Student: The target is an archaeal lipoate--protein ligase.

Target sequence: MRSQSVYKVPQGKLLKISVEYNKRNNVIKNIWITGDFFAYPEETIELIEKKLRNTVIDQEQLLEKIRSVITEYHIQFIGVDAEGLTKGILMCKL

Starting binder: NPNKLKKYYAELFLEDPNDPDVFIWLMDSTVEAYSSKQAIGFEKEFAKLLGLPDAEVTVRRIQ

Structure prediction before any mutation:
Amino acid sequence: MRSQSVYKVPQGKLLKISVEYNKRNNVIKNIWITGDFFAYPEETIELIEKKLRNTVIDQEQLLEKIRSVITEYHIQFIGVDAEGLTKGILMCKL
Amino acid sequence: NPNKLKKYYAELFLEDPNDPDVFIWLMDSTVEAYSSKQAIGFEKEFAKLLGLPDAEVTVRRIQ
């Protein structure tokens, strides 16, 4: 199943998220995150995409996974946060 | 590498003036830049030249 969302984070930046997921168990196969926010280092967007593979599309599981990757790899975002990314992914199922 | 020219996939959106949660896809393009910040700046200038100064831009590195 392939889906996408366009979401402007409150007081933040525009996100476009594309997800390929297994419809039977809601597990992410692939995800692509685009926007006009900044990540430092810039390569960490690709890292987050890779780390989200095999994650269930569920608010708490997504948020926990994203926050853990941000902490582990010391990722700095400007214009987006873990809650915004989670919301953008959840909107792909609407 | 900040000194390497990269390719970015860029998209333009316009916010629906009657529903701020709705964004209308306008177009896409490929842009060469040294950073995502520069790519966004180029696409915002391009949008102004098209008469779309309020368009929102997204970018994603592809090379």

Every structure and outcome we discuss is a prediction, and none comes from a measurement.

The first mutant is Thr58Val, in the binder's third strand, where the threonine lies against target Leu14, Thr34 and Gly35. What happens?

Tutor: The replacement is predicted to strengthen binding, and this mutant becomes the parent. Val58 touches the same residues, while binder Lys44 gains a salt bridge to target Asp36. Valine has nearly the shape of threonine, with a methyl in place of the hydroxyl, which probably suits the nonpolar Leu14 better.

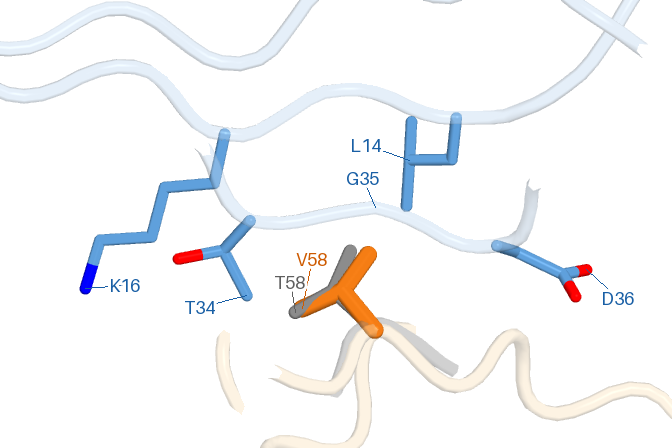
Thr58Val near target Leu14, Thr34 and Gly35, with the old side chain gray, the new one orange and target residues blue. The close-ups each come from a single predicted structure, whose polar contacts are dashed; the discussion ignores those that don't recur across predictions.

Student: Binder Glu11, in the first strand, rests on target Lys16 and forms a salt bridge with it. What does Glu11Tyr do?

Tutor: Predicted binding is much weaker, so the parent stays. The mutant cannot be placed reliably on the target. Tyrosine could lie along a lysine, but it has no negative charge, and the loss of that charge is a likely cause.

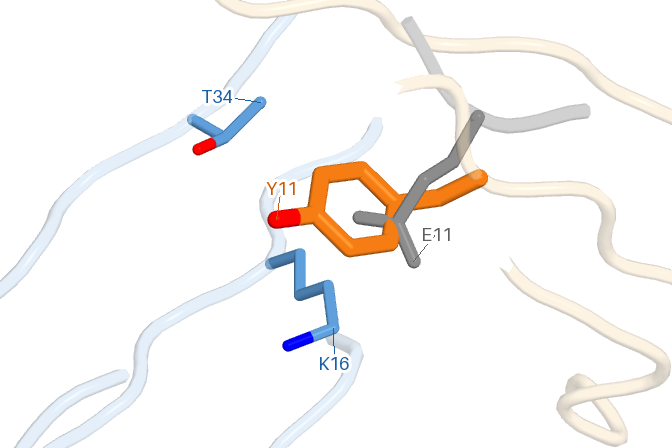
Glu11Tyr beside target Lys16 and Thr34.

Student: What about Ser35Lys? This serine, in a binder loop, only grazes target Glu42.

Tutor: It is predicted to be very damaging and is dropped. No dependable bound arrangement emerges. A lysine near a glutamate sounds attractive, and the serine's faint contact does not explain the loss. Perhaps the loop needs a small residue to keep its shape.

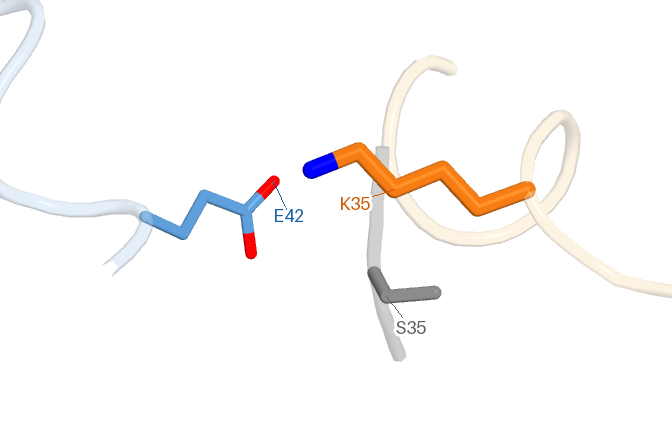
Ser35Lys laid onto the parent's pose, near target Glu42.

Student: Next is Lys37Ile+Val58Tyr. Lys37, in the binder's helix, leans on target Phe38, and binder Val58 meets target Leu14, Thr34 and Gly35. How does the pair fare?

Tutor: The modelled interaction gets much weaker, and the parent is kept. The binder's position becomes uncertain. Tyrosine may be too large for a site so close to the target backbone, but the isoleucine could also be responsible.

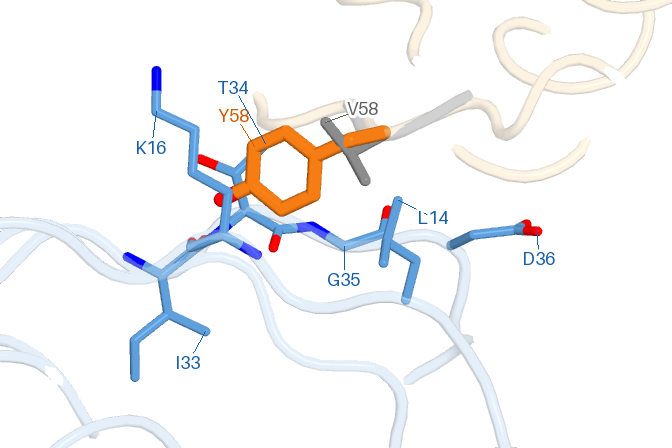
Val58Tyr laid onto the parent's pose, among target Leu14, Thr34, Gly35 and their neighbours.

Student: In the binder's second strand, Phe23 covers target Val6, Lys8 and Leu14. In its third, Val57 just brushes target Gly35 and Asp36. What comes of Phe23Tyr+Val57Ile?

Tutor: The pair is predicted to be tolerated, with no clear gain, so it is not carried forward. Both new residues keep the old contacts, though the salt bridge from binder Lys44 to target Asp36 goes. Presumably the retained ring does the same job, and position 57 is too peripheral for an extra carbon to matter much.

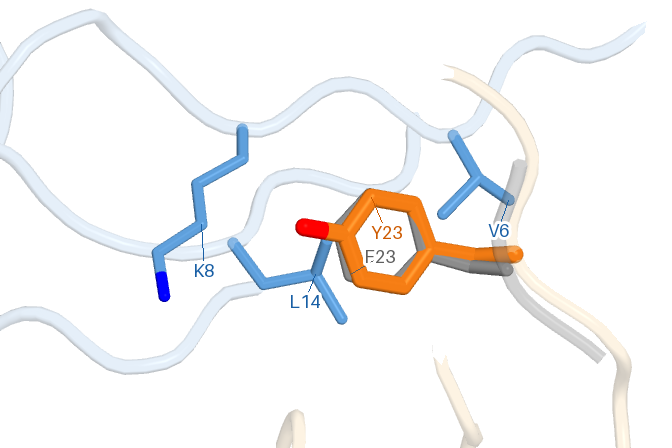
Phe23Tyr against target Val6, Lys8 and Leu14.

Student: And Arg60Ser? In the parent, this third-strand arginine lies across target Trp32 and Thr34.

Tutor: That mutant is far inferior by the score and is set aside. It has no trustworthy placement on the target. Arginine offers a long chain and a flat end that can pack against tryptophan, and serine is probably too short to cover that surface.

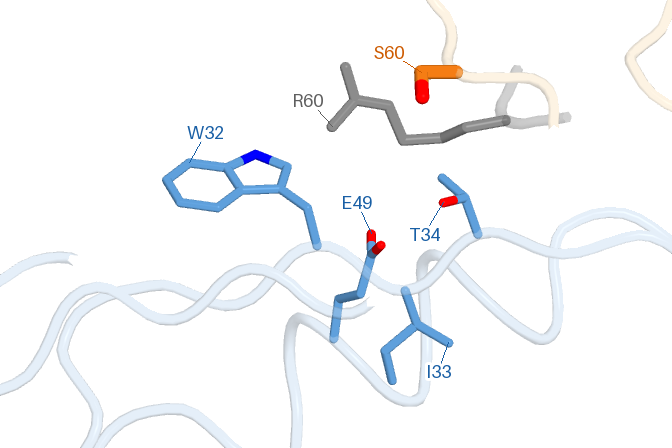
Arg60Ser with target Trp32, Thr34 and Glu49.

Student: Ile40, in the binder's helix, touches target Asp36. How does Ile40Arg compare?

Tutor: It is predicted to weaken binding, and the parent stands. The complex is too uncertain to show whether arginine pairs with the aspartate. A compact nonpolar side chain may simply fit this space better than a long charged one.

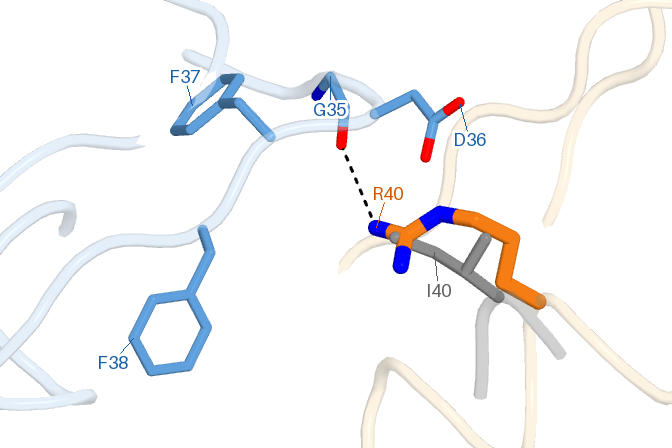
Ile40Arg next to target Gly35, Asp36, Phe37 and Phe38.

Student: Phe23Arg changes the binder ring that sits on target Val6, Lys8 and Leu14. What is the result?

Tutor: Modelled binding is far weaker, so Phe23 stays. No convincing complex is found. Arginine would put a positive charge on a largely nonpolar patch and beside Lys8, and both features probably count against it.

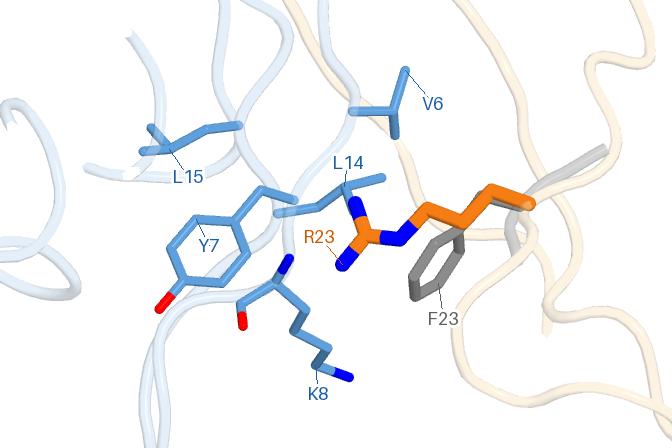
Phe23Arg laid onto the parent's pose, by target Val6, Lys8 and Leu14.

Student: What of Glu11Gln+Ile40Gly? Binder Glu11 pairs with target Lys16, and binder Ile40 contacts target Asp36.

Tutor: Together they are predicted to weaken binding greatly, and neither is kept. How the mutant would sit is unclear. Glutamine preserves the size of glutamate but loses its charge, while glycine removes a packing side chain and tends to destabilize helices. Either could account for the result.

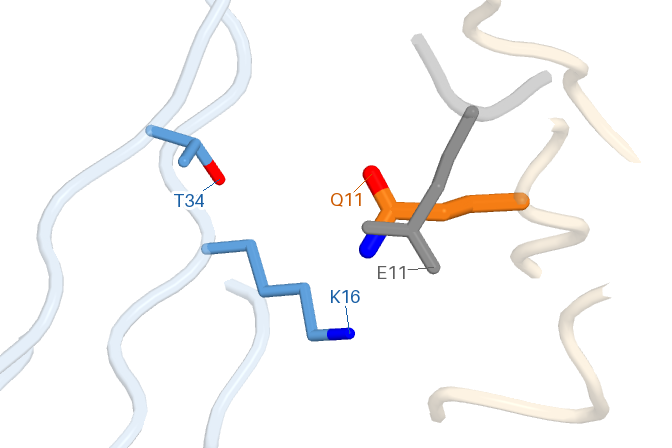
Glu11Gln near target Lys16 and Thr34.

Student: Ser36, in the binder's helix, makes a hydrogen bond from its backbone to target Glu42. What does Ser36Arg do?

Tutor: The modelled interaction gets much stronger, making this the new parent. Arg36 keeps that backbone bond, adds hydrogen bonds to the backbone of target Gly35 and Phe37, and nestles against Phe37, Glu42 and Ile45. Its reach and its hydrogen-bond donors probably let it anchor the helix where serine cannot. The gain comes even though binder Lys44 now lies near the similarly charged target Lys13.

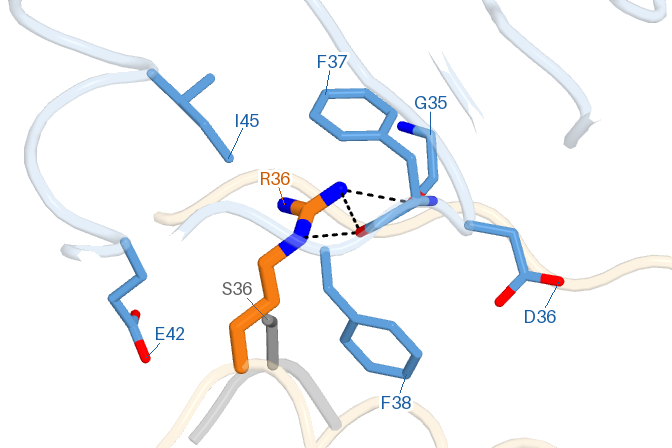
Ser36Arg among target Gly35, Phe37, Glu42 and Ile45.

Student: In this parent, Phe23 still contacts target Val6, Lys8 and Leu14. How does Phe23Ser fare?

Tutor: It is predicted to be highly damaging and is discarded. The binder has no well-defined place on the target. A small polar serine would leave the patch uncovered, which suggests, as arginine did, that a broad nonpolar face matters here.

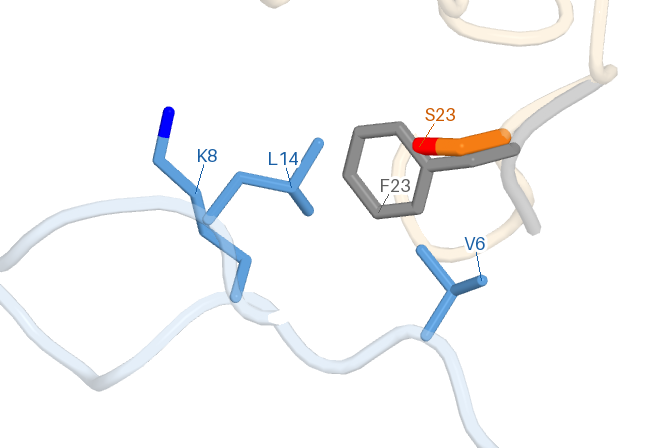
Phe23Ser laid onto the parent's pose, facing target Val6, Lys8 and Leu14.

Student: And Phe23Tyr alone, with the phenylalanine starting on those same target residues?

Tutor: Predicted binding is about unchanged, so the parent keeps phenylalanine. Tyr23 still covers target Val6, Lys8 and Leu14, and binder Lys44 again loses its salt bridge to target Asp36. Across the variants at this position, the aromatic ring seems to be what counts, with no evident benefit from a hydroxyl.

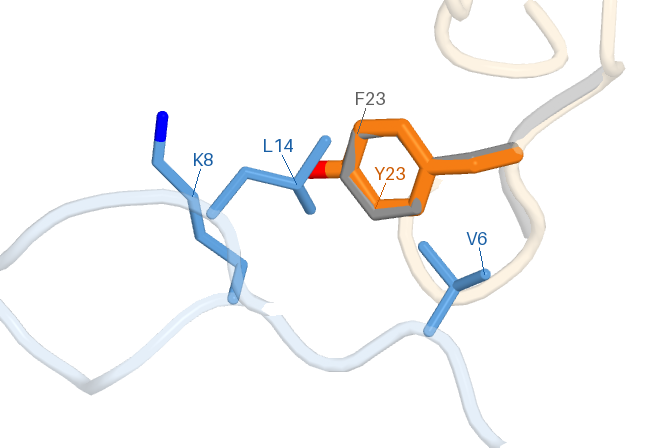
Phe23Tyr with target Val6, Lys8 and Leu14.

Student: Now Glu15Gln+Glu56Trp. Binder Glu15, in the first strand, has no consistent target contact. Binder Glu56, in the third, forms a salt bridge with target Lys8, touches Leu14 and lies near the negatively charged Asp36. What happens?

Tutor: This mutant is superior by the score, and both replacements pass into the parent. Trp56 rests on target Lys8 and Leu14, while Gln15 still has no regular partner. Besides the salt bridge to Lys8, the one between binder Lys44 and target Asp36 is lost. Lys44 also leaves target Lys13, and binder Arg36 stops packing against target Glu42.

Broader nonpolar contact and less repulsion from Asp36 may outweigh the lost pairings. That points to Trp56, but neither replacement appears alone, so the credit cannot be assigned.

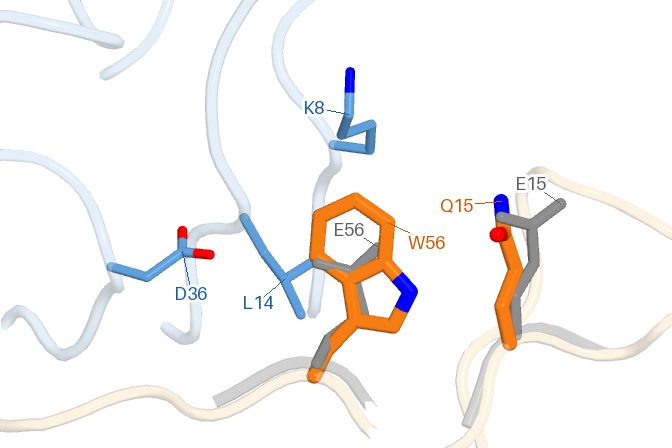
Glu15Gln+Glu56Trp, with target Lys8, Leu14 and Asp36.

Student: Binder Arg36 bonds to the backbone of target Gly35 and Phe37, touches Ile45, and bonds through its own backbone to Glu42. Binder Val59, in the third strand, shares a backbone hydrogen bond with target Gly35. What about Arg36Lys+Val59Phe?

Tutor: Expected binding is much weaker, and the parent is retained. Lys36 still bonds to Gly35 and Phe37, but lies against target Asp36 and Phe38, losing Glu42 and Ile45. Phe59 keeps the backbone bond, and binder Arg60 gains a salt bridge to target Glu49. Positive charge alone may not reproduce arginine's fit, although the bulkier residue at 59 could also be at fault.

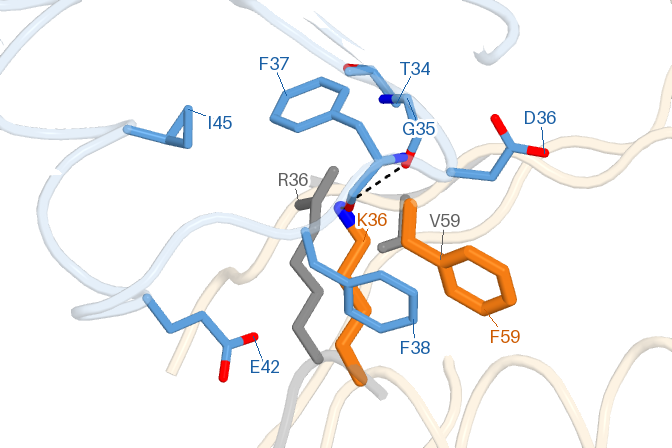
Arg36Lys+Val59Phe near target Gly35, Phe37, Phe38, Glu42 and Ile45.

Student: Binder Lys37 meets target Phe38, and binder Arg60 meets target Trp32 and Thr34. How does Lys37Ile+Arg60His do?

Tutor: By the score it is far inferior, so it goes no further. Both new residues keep those partners, and His60 adds a hydrogen bond to target Glu49. Elsewhere, binder Phe13 loses target Lys16, binder Ile40 loses target Phe38, and binder Arg61 loses its salt bridge to target Glu43. Binder Lys44 also approaches the positive target Lys13. The interface seems to loosen more widely, and either replacement could be the cause.

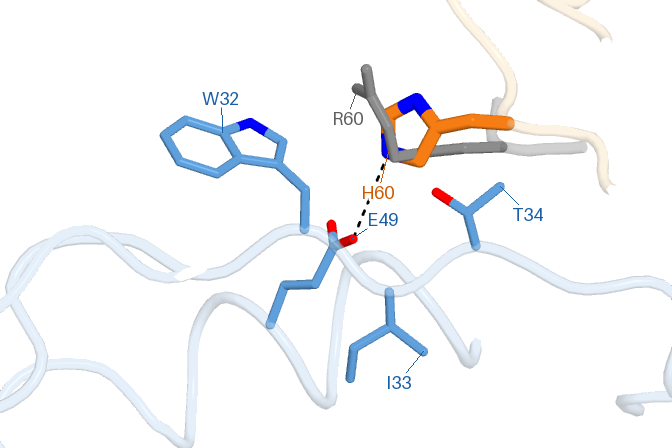
Arg60His beside target Trp32, Thr34 and Glu49.

Student: Phe13, in the binder's first strand, sits on target Val6, Leu14 and Lys16, and binder Val59 has its backbone bond to target Gly35. What does Phe13Tyr+Val59Tyr give?

Tutor: The pair is predicted to weaken binding sharply and is not adopted. Tyr13 keeps Val6 and Leu14 but loses Lys16. Tyr59 retains the backbone bond and touches target Asp36, which binder Ile40 no longer reaches, while binder Arg60 gains a salt bridge to target Glu49. The ring at 59 may displace Ile40, or the hydroxyl at 13 may suit its nonpolar surroundings poorly.

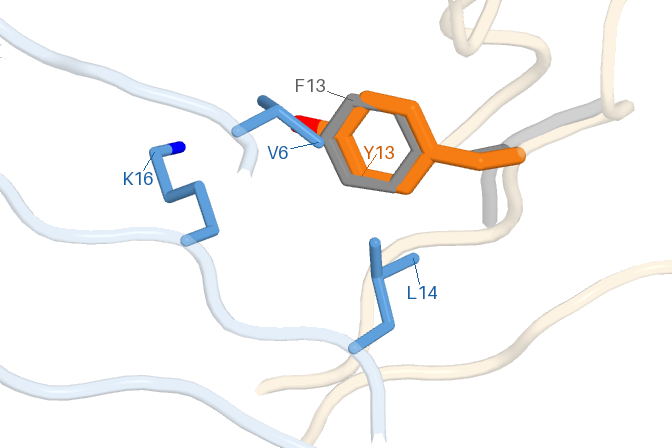
Phe13Tyr against target Val6, Leu14 and Lys16.

Student: Which design is best overall?

Tutor: The one carrying Glu15Gln+Ser36Arg+Glu56Trp+Thr58Val. Its predicted binding is much stronger than that of the starting binder, and its interface is modelled with confidence.

Final binder: NPNKLKKYYAELFLQDPNDPDVFIWLMDSTVEAYSRKQAIGFEKEFAKLLGLPDAWVVVRRIQ

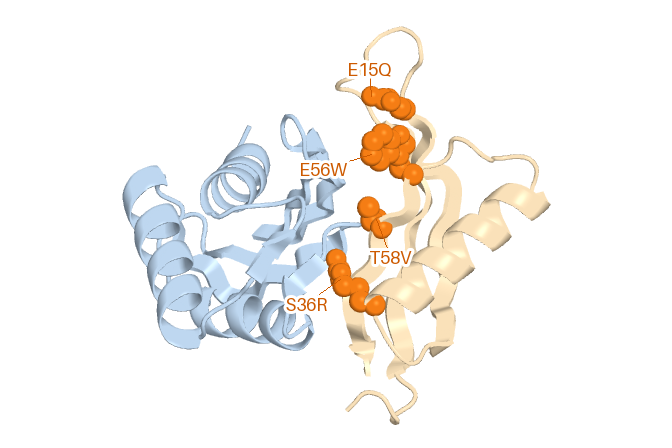
The final complex, with the target pale blue, the binder pale orange and side chains that differ from the start as orange spheres.

Student: So what does this target want from a binder?

Tutor: The predictions favor nonpolar cover around target Val6, Lys8 and Leu14. The binder supplies it with Phe13, phenylalanine or tyrosine at 23, a compact Val58 and probably Trp56. They also favor bonds to the target backbone at Gly35 and Phe37, made by a long arginine at binder position 36 and, for Gly35, by the backbone of Val59.

Around that core, they favor a negative Glu11 facing target Lys16 and a long Arg60 across target Trp32 and Thr34. Binder Lys37 and Ile40 cover target Phe38, while binder Tyr8 and Arg61 make polar contacts with target Glu42 and Glu43, respectively.

They disfavor serine or arginine at binder position 23, tyrosine at 11, lysine at 35, arginine at 40 and serine at 60. Aromatic rings at 58 or 59 and isoleucine at 37 also look risky, though they appear only in paired replacements. A nearby opposite charge is not enough to justify a replacement here: the side chain apparently has to fit the surface as well.